Designing a minibinder against an amino sugar N-acetyltransferase

The target was UDP-4-amino-4,6-dideoxy-N-acetyl-beta-L-altrosamine N-acetyltransferase from Betaproteobacteria.

Target sequence: MSTQETRLRRATENDLATILRWRNHPEVRRVMFTDHEITEAEHLAWWSRVHDDPAYRLLLIEHRDTPCGVVTFSRMDVAAATWLWGFYLDPEGFADGLERLRAWNGMELASLAWARSELECVELRCEVFAFNTAVLQMHLRHRFIETGRYMRQRGSESLEVIQLSRKP

Starting 76-residue binder: VILSPDMSLEELDEDYEEILERVKELRKIDESDLTDEELALVRYIQKMGKDLFGAPSRPKSKGGRRSHDYGDDDDN

This is the structural model for those sequences.
Amino acid sequence: MSTQETRLRRATENDLATILRWRNHPEVRRVMFTDHEITEAEHLAWWSRVHDDPAYRLLLIEHRDTPCGVVTFSRMDVAAATWLWGFYLDPEGFADGLERLRAWNGMELASLAWARSELECVELRCEVFAFNTAVLQMHLRHRFIETGRYMRQRGSESLEVIQLSRKP
Amino acid sequence: VILSPDMSLEELDEDYEEILERVKELRKIDESDLTDEELALVRYIQKMGKDLFGAPSRPKSKGGRRSHDYGDDDDN
């Protein structure tokens, strides 16, 4: 039911302004490795680098036909068919926490299905800051298994990162 | 159904849509009319949802691969 309400589509140039606005929201920046505000020039340079890279996928999340977030896949290993997964939601696009959770659950399920069908992914990996406990719990609920931890410097802070993986 | 914050999603998997629909219905009821278990479920689902914004992705740039991130990336 929820996966029928949530689907992924490839991003196009027409999505770039919306993607930038979501990515620069303080709540999204707070949970990313690169947390400075991204300039339009950085965003365009990034798009030019990635839009036709076969080792990268930039997708829009659509929930009930409304764009509401971004999913990315980056190939880590060709022979092992291993991909790295990233994502964020429109921080202001949901009426309440229940609707946000429903969309997030749909995104997790759609991402796993997309990885299986479109990438033939054998191992899907992701990373999350340890302080981001809601996302960590959602990944564990979707059968991701913690595989390691490491420390990352972000500005003056040293933050713990949790690594997870599963077969999609 | 007895739910707790540490219940695995696999235990909820077949009923997840029912749990979300149940919470939707429970939110229509005055909190004073909910059981302790129903109130705990509603609060848990709302709290979880409010904190879901995203997580990072920064693949290593090795072997001539294009960088997939905006800023300076480590190569390790």

All structures and binding effects here were computed, and only experiments could confirm them.

Trial 1 put arginine in place of Glu10 and asparagine in place of Leu52, and predicted binding weakened. Binder Leu52, in a loop, had nestled among target Arg100, Leu101, Trp104, Ala134, Val135 and Met138. Asparagine kept the backbone hydrogen bond to Arg100 but lost most of that packing, probably being too polar for the pocket. Arg10 made no lasting contact.

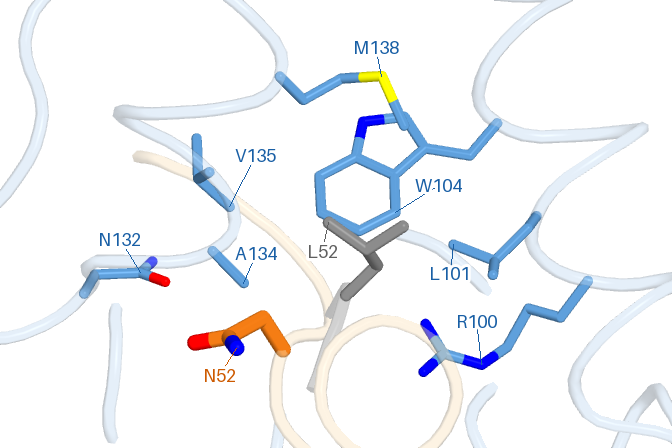
Asparagine in place of Leu52 near target Trp104 and Ala134, with the old side chain gray, the new one orange and target residues blue. The close-ups each come from a single predicted structure, whose polar contacts are dashed; the text counts only contacts that most of the models share.

Trial 2 used proline in place of Gly54 and tyrosine in place of Arg58, and the modelled hold was far looser than the running best's. No reliable bound structure emerged. Binder Gly54's backbone had hydrogen-bonded to target Asn132, and proline may have prevented the loop shape this required, although tyrosine could also have contributed.

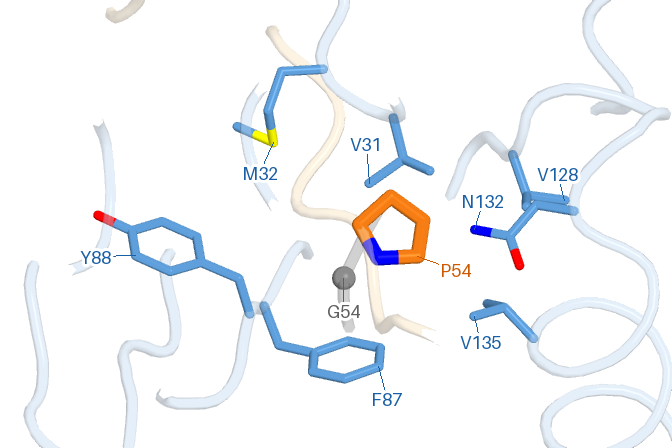
Proline in place of Gly54, with target Phe87 and Asn132.

In trial 3, with glycine in place of Leu12, lysine in place of Arg27, phenylalanine in place of Leu52 and glutamine in place of Tyr70, predicted binding went down. The binder shifted, and its Phe52 only grazed target Glu27, Arg30 and Val135, suggesting that the ring fitted leucine's pocket poorly. Arg27's salt bridge to target Asp96 and Tyr70's contacts also vanished, so the cause may have been shared.

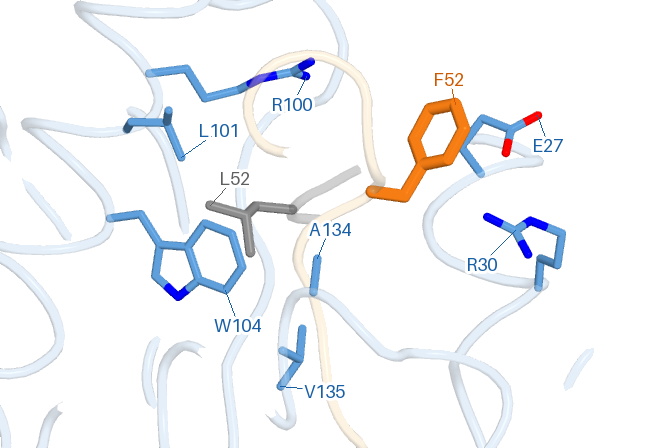
Phenylalanine in place of Leu52, with target Glu27, Trp104 and Val135.

Trial 4, leucine in place of Gly54 and histidine in place of Arg66, appeared to impair predicted binding severely. The binder could not be placed with confidence. Its Arg66 had formed a salt bridge with target Asp52, but the feature shared with trial 2 was losing Gly54, hinting that a side chain there was unwelcome.

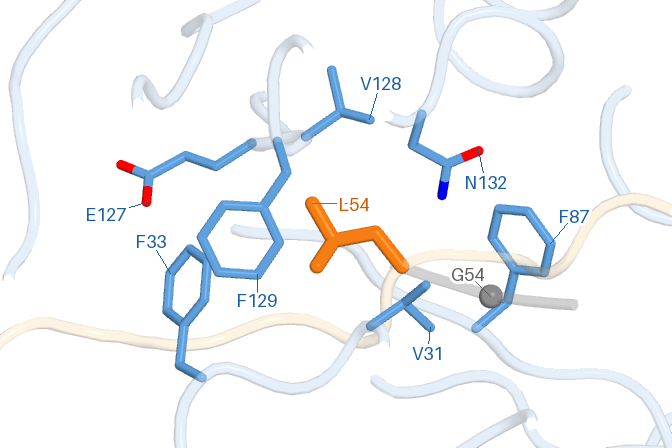
Leucine in place of Gly54, with target Phe87, Val128 and Asn132.

When trial 5 introduced aspartate in place of Glu17 and valine in place of Phe53, predicted binding stayed about the same. The shorter acid in the first helix lost a salt bridge to target Arg102. Valine exchanged packing against target Pro91 and Arg100 for Val28 and kept the backbone hydrogen bond to Leu89, so the ring seemed dispensable.

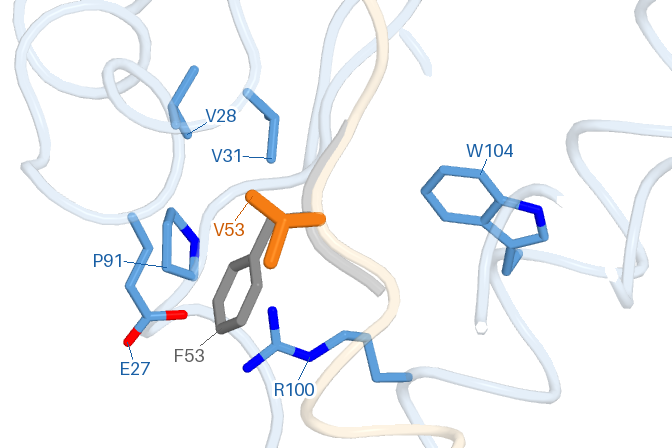
Valine in place of Phe53, with target Glu27, Val28 and Pro91.

Trial 6 combined isoleucine in place of Leu9, aspartate in place of Glu17, histidine in place of Arg27 and phenylalanine in place of Arg65, and the modelled hold was neither firmer nor looser. Isoleucine still leaned on target Arg141, and histidine reached Asp96 through a hydrogen bond instead of a salt bridge. Aspartate again lost the link to target Arg102, while phenylalanine found no partner.

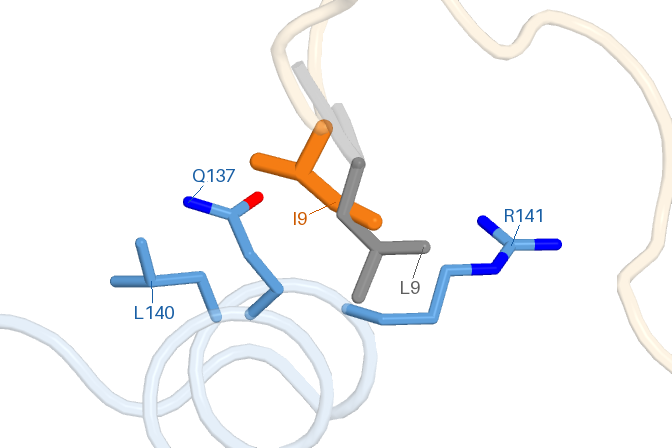
Isoleucine in place of Leu9 near target Arg141, with the old binder overlaid on the new pose.

In trial 7, with glutamate in place of Lys24 and valine in place of Phe53, predicted binding went up. Binder Lys24, in the first helix, had only brushed target Leu98. Glutamate packed against it and, despite nearby target Glu99, formed a salt bridge with Arg102 as binder Glu21 lost its own. Valine behaved as in trial 5, which pointed toward the charge reversal without isolating it. Both substitutions entered the running best.

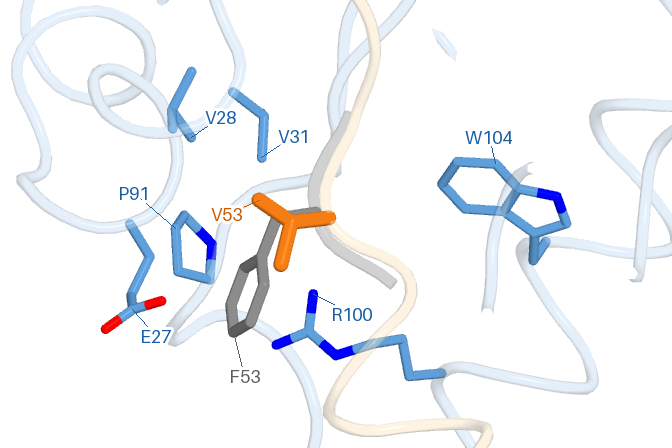
Valine in place of Phe53, with target Val28, Val31 and Arg100.

Trial 8, leucine in place of Gln46 and phenylalanine in place of His68, appeared to leave predicted binding unchanged. Leucine, in the second helix, gave up hydrogen bonds to target Asp96, Gly97 and Leu98 but rested against the latter two. Phenylalanine likewise traded hydrogen bonds to target Asp53 and Ser74 for broader packing, which may have offset the loss.

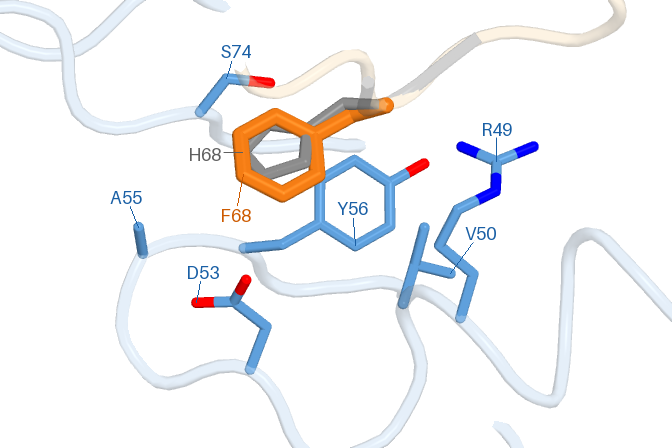
Phenylalanine in place of His68, with target Asp53, Tyr56 and Ser74.

When trial 9 introduced leucine in place of Asp13, glutamine in place of Tyr16, threonine in place of Asp51 and methionine in place of His68, predicted binding weakened. Leucine dropped a hydrogen bond to target Asn105 and reached Gln137, Met138 and Arg141. Glutamine bonded to Asn105 but lost tyrosine's contacts with target Leu101, methionine disengaged, and threonine remained peripheral. The losses apparently outweighed the gains.

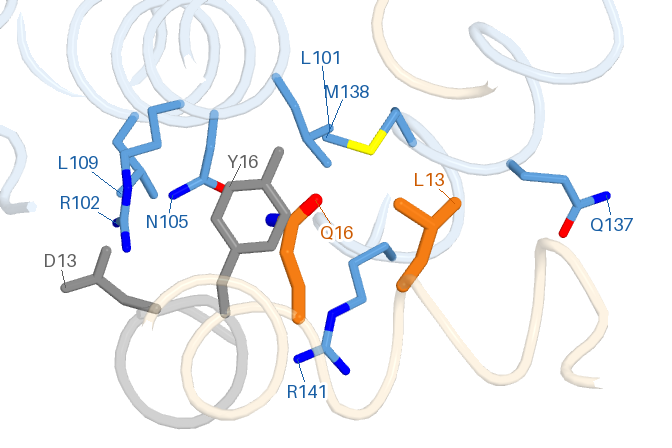
Glutamine in place of Tyr16 and leucine in place of Asp13, with target Leu101, Asn105 and Arg141.

Trial 10 used glutamine in place of Leu9, valine in place of Leu20, serine in place of Glu24 and histidine in place of Tyr70, and the modelled hold was firmer. Where leucine had made glancing contacts, glutamine hydrogen-bonded to the backbone of target Gln137 and lay against Leu140 and Arg141. However, valine lost target Leu101, serine lost the Arg102 salt bridge, and histidine left tyrosine's site around His43 and Trp46. The contacts did not readily explain the gain. All four substitutions were kept.

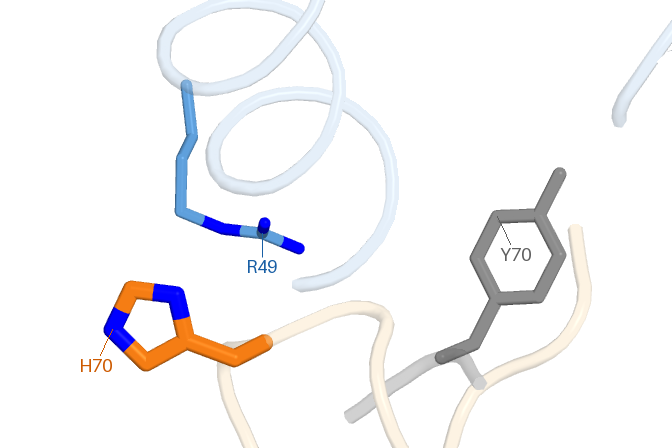
Histidine in place of Tyr70 near target Arg49, with the old binder overlaid on the new pose.

In trial 11, with methionine in place of Leu52 and serine in place of Arg58, predicted binding went down. Methionine touched the same pocket residues as leucine, while serine swapped target Tyr56 for Phe33. Methionine's greater flexibility may have carried a cost, as may polar links lost elsewhere to target Asp96 and Glu99.

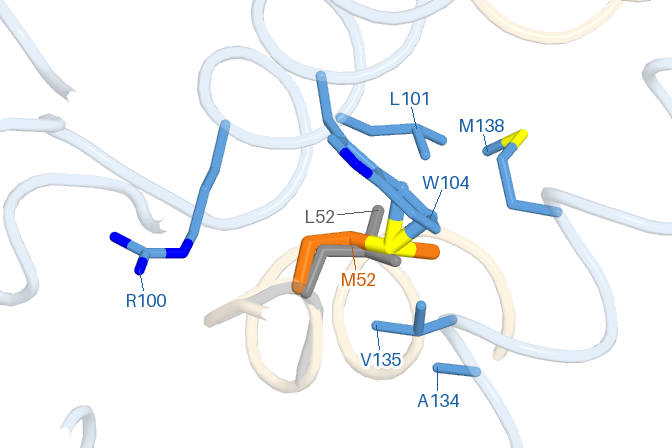
Methionine in place of Leu52, with target Leu101, Trp104 and Met138.

Trial 12, phenylalanine in place of Met48 and proline in place of Arg58, appeared to improve predicted binding. From the second helix, methionine had only skimmed target Leu101, Ala134, Gln137 and Met138, whereas the broad ring settled against them. Proline left target Tyr56 for Leu84, Cys126 and Glu127, and perhaps stiffened the binder's loop. Either could have helped, and both joined the running best.

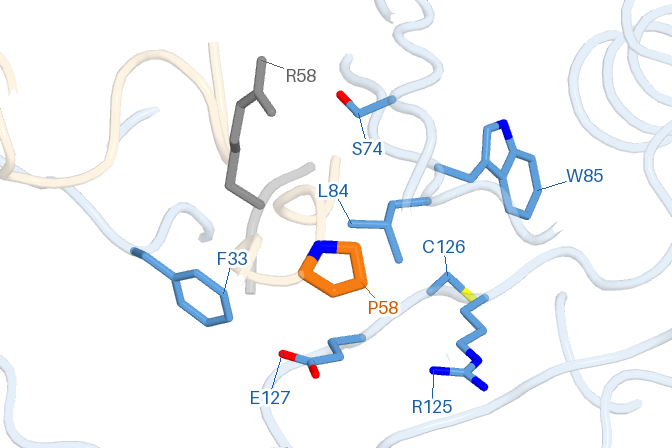
Proline in place of Arg58, with target Leu84, Cys126 and Glu127.

When trial 13 introduced leucine in place of Gln9 and tyrosine in place of Arg66, predicted binding stayed about the same. Leucine exchanged a hydrogen bond to the backbone of target Arg141 for packing against Arg143, suggesting that glutamine was not essential. Binder position 66 had no persistent contact before or after.

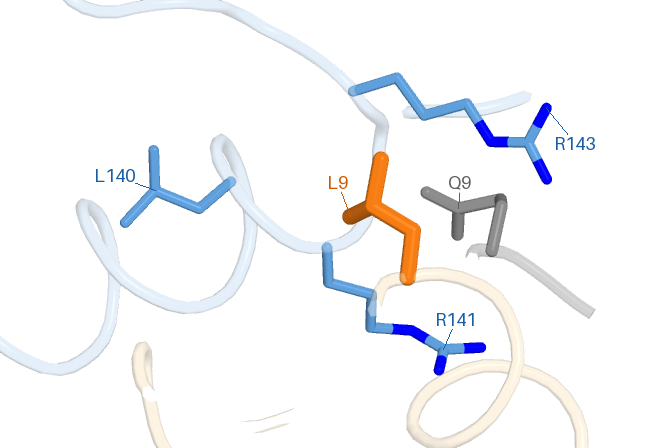
Leucine in place of Gln9 near target Arg141 and Arg143, with the old binder overlaid on the new pose.

Trial 14 used arginine in place of Glu10 and methionine in place of Arg27, and the modelled hold roughly matched the running best's. Methionine gave up salt bridges to target Asp96 and Glu99 but lay against Asp96 and Leu98. Removing a positive charge near target Arg102 may have compensated. Binder position 10 stayed out of the interface.

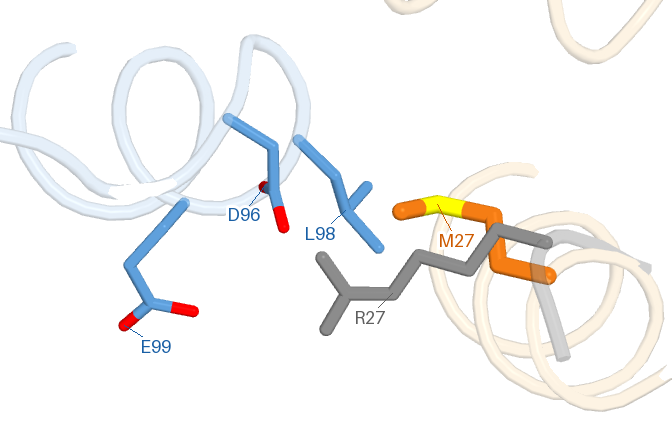
Methionine in place of Arg27, with target Asp96, Leu98 and Glu99.

In trial 15, with lysine in place of Glu17, serine in place of Leu52, leucine in place of Ala55 and aspartate in place of Pro58, predicted binding fell sharply. No dependable complex was obtained, so the reasons were uncertain. Serine and aspartate put polar groups at packing positions, and leucine may have crowded the spot where binder Ala55 had met target Phe87 and Val128.

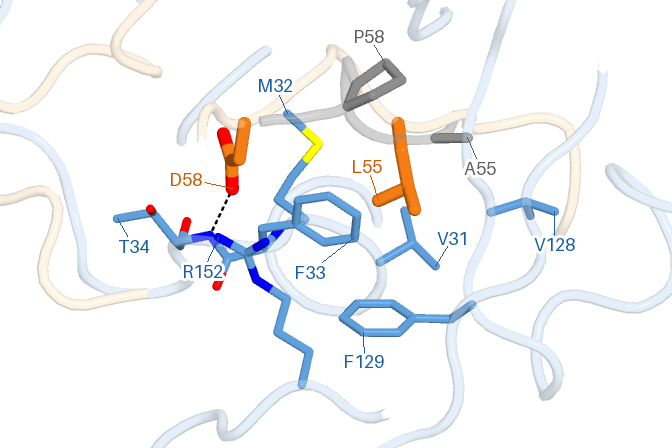
Leucine in place of Ala55 and aspartate in place of Pro58, with target Phe33, Val128 and Arg152.

Trial 16, tyrosine in place of Ser8 and aspartate in place of Gly54, appeared to impair predicted binding greatly. Aspartate reached target Trp104, Asn132 and Val135, but the binder shifted, losing Val53's backbone bond to target Leu89 and Ala55's packing against target Val128. Tyrosine made no stable contact, so making room for aspartate was the likelier problem.

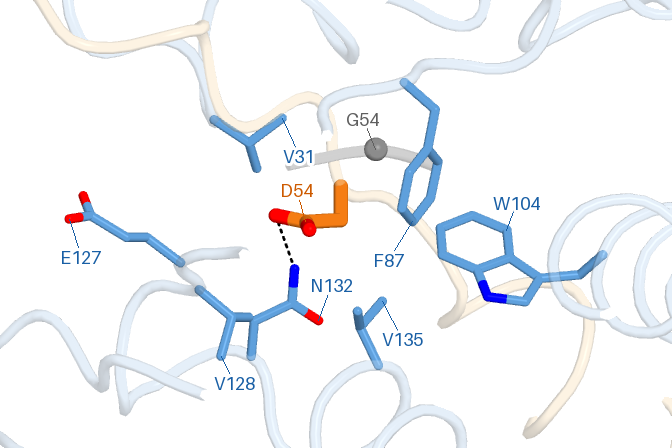
Aspartate in place of Gly54, with target Trp104, Asn132 and Val135.

When trial 17 introduced asparagine in place of both Leu3 and Gln9, predicted binding stayed about the same. Binder positions 1, 3 and 9 all lost contact with target Arg141, suggesting that this end of the chain contributed little.

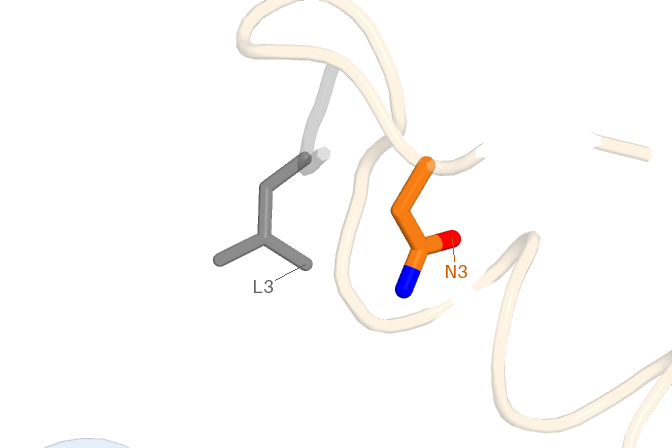
Asparagine in place of Leu3, with the old binder overlaid on the new pose and no target residue close enough to draw.

Trial 18 used tyrosine in place of Asp15, isoleucine in place of Phe48 and phenylalanine in place of both Pro56 and Asp75, and the modelled hold was looser. Removing the acids broke salt bridges to target Arg141 and Arg23, and isoleucine scarcely reached the patch binder Phe48 had covered. Phe56 kept target Met32 but exchanged Phe33 for Thr72 and Gly86. Any of these could have contributed.

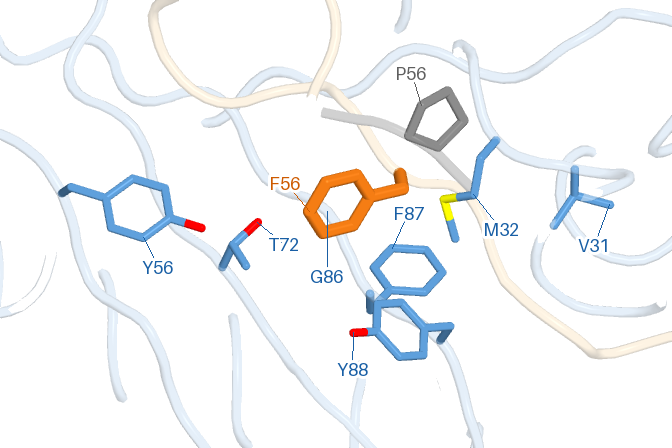
Phenylalanine in place of Pro56, with target Met32, Thr72 and Gly86.

The overall best was the design from trial 12, which had a confidently modelled interface and was predicted to bind far better than the start. It carried Gln9, Val20, Ser24, Phe48, Val53, Pro58 and His70.

Final sequence: VILSPDMSQEELDEDYEEIVERVSELRKIDESDLTDEELALVRYIQKFGKDLVGAPSPPKSKGGRRSHDHGDDDDN

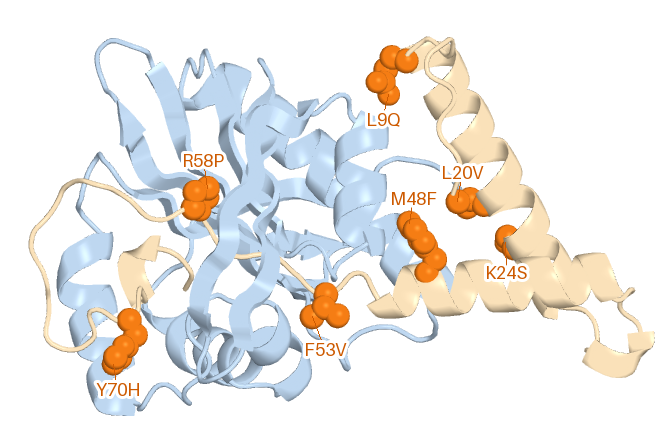
The whole final complex, with the target pale blue, the binder pale orange and side chains differing from the start as orange spheres.

The predictions favored a closely fitted binder loop at positions 52 to 58, although substitutions always came in groups and single-residue lessons remained inferences. Leu52 suited the hydrophobic pocket around target Trp104. Val53, Gly54 and Ala55 made backbone hydrogen bonds to target Leu89, Asn132 and Phe87, with room for valine or phenylalanine at 53 but apparently only glycine at 54. Prolines at 56 and 58 supplied compact packing.

Around that loop, the favored design had an aromatic ring at 48, hydrophobic packing from Tyr16, Val20 and Val23 around target Leu98 and Leu101, and acids at 15 and 75 facing target arginines. Binder positions 3, 9 and 27 were more forgiving. The predictions argued most strongly against replacing Gly54, consistently against replacing Leu52, and more tentatively against adding bulk at 55 or 56.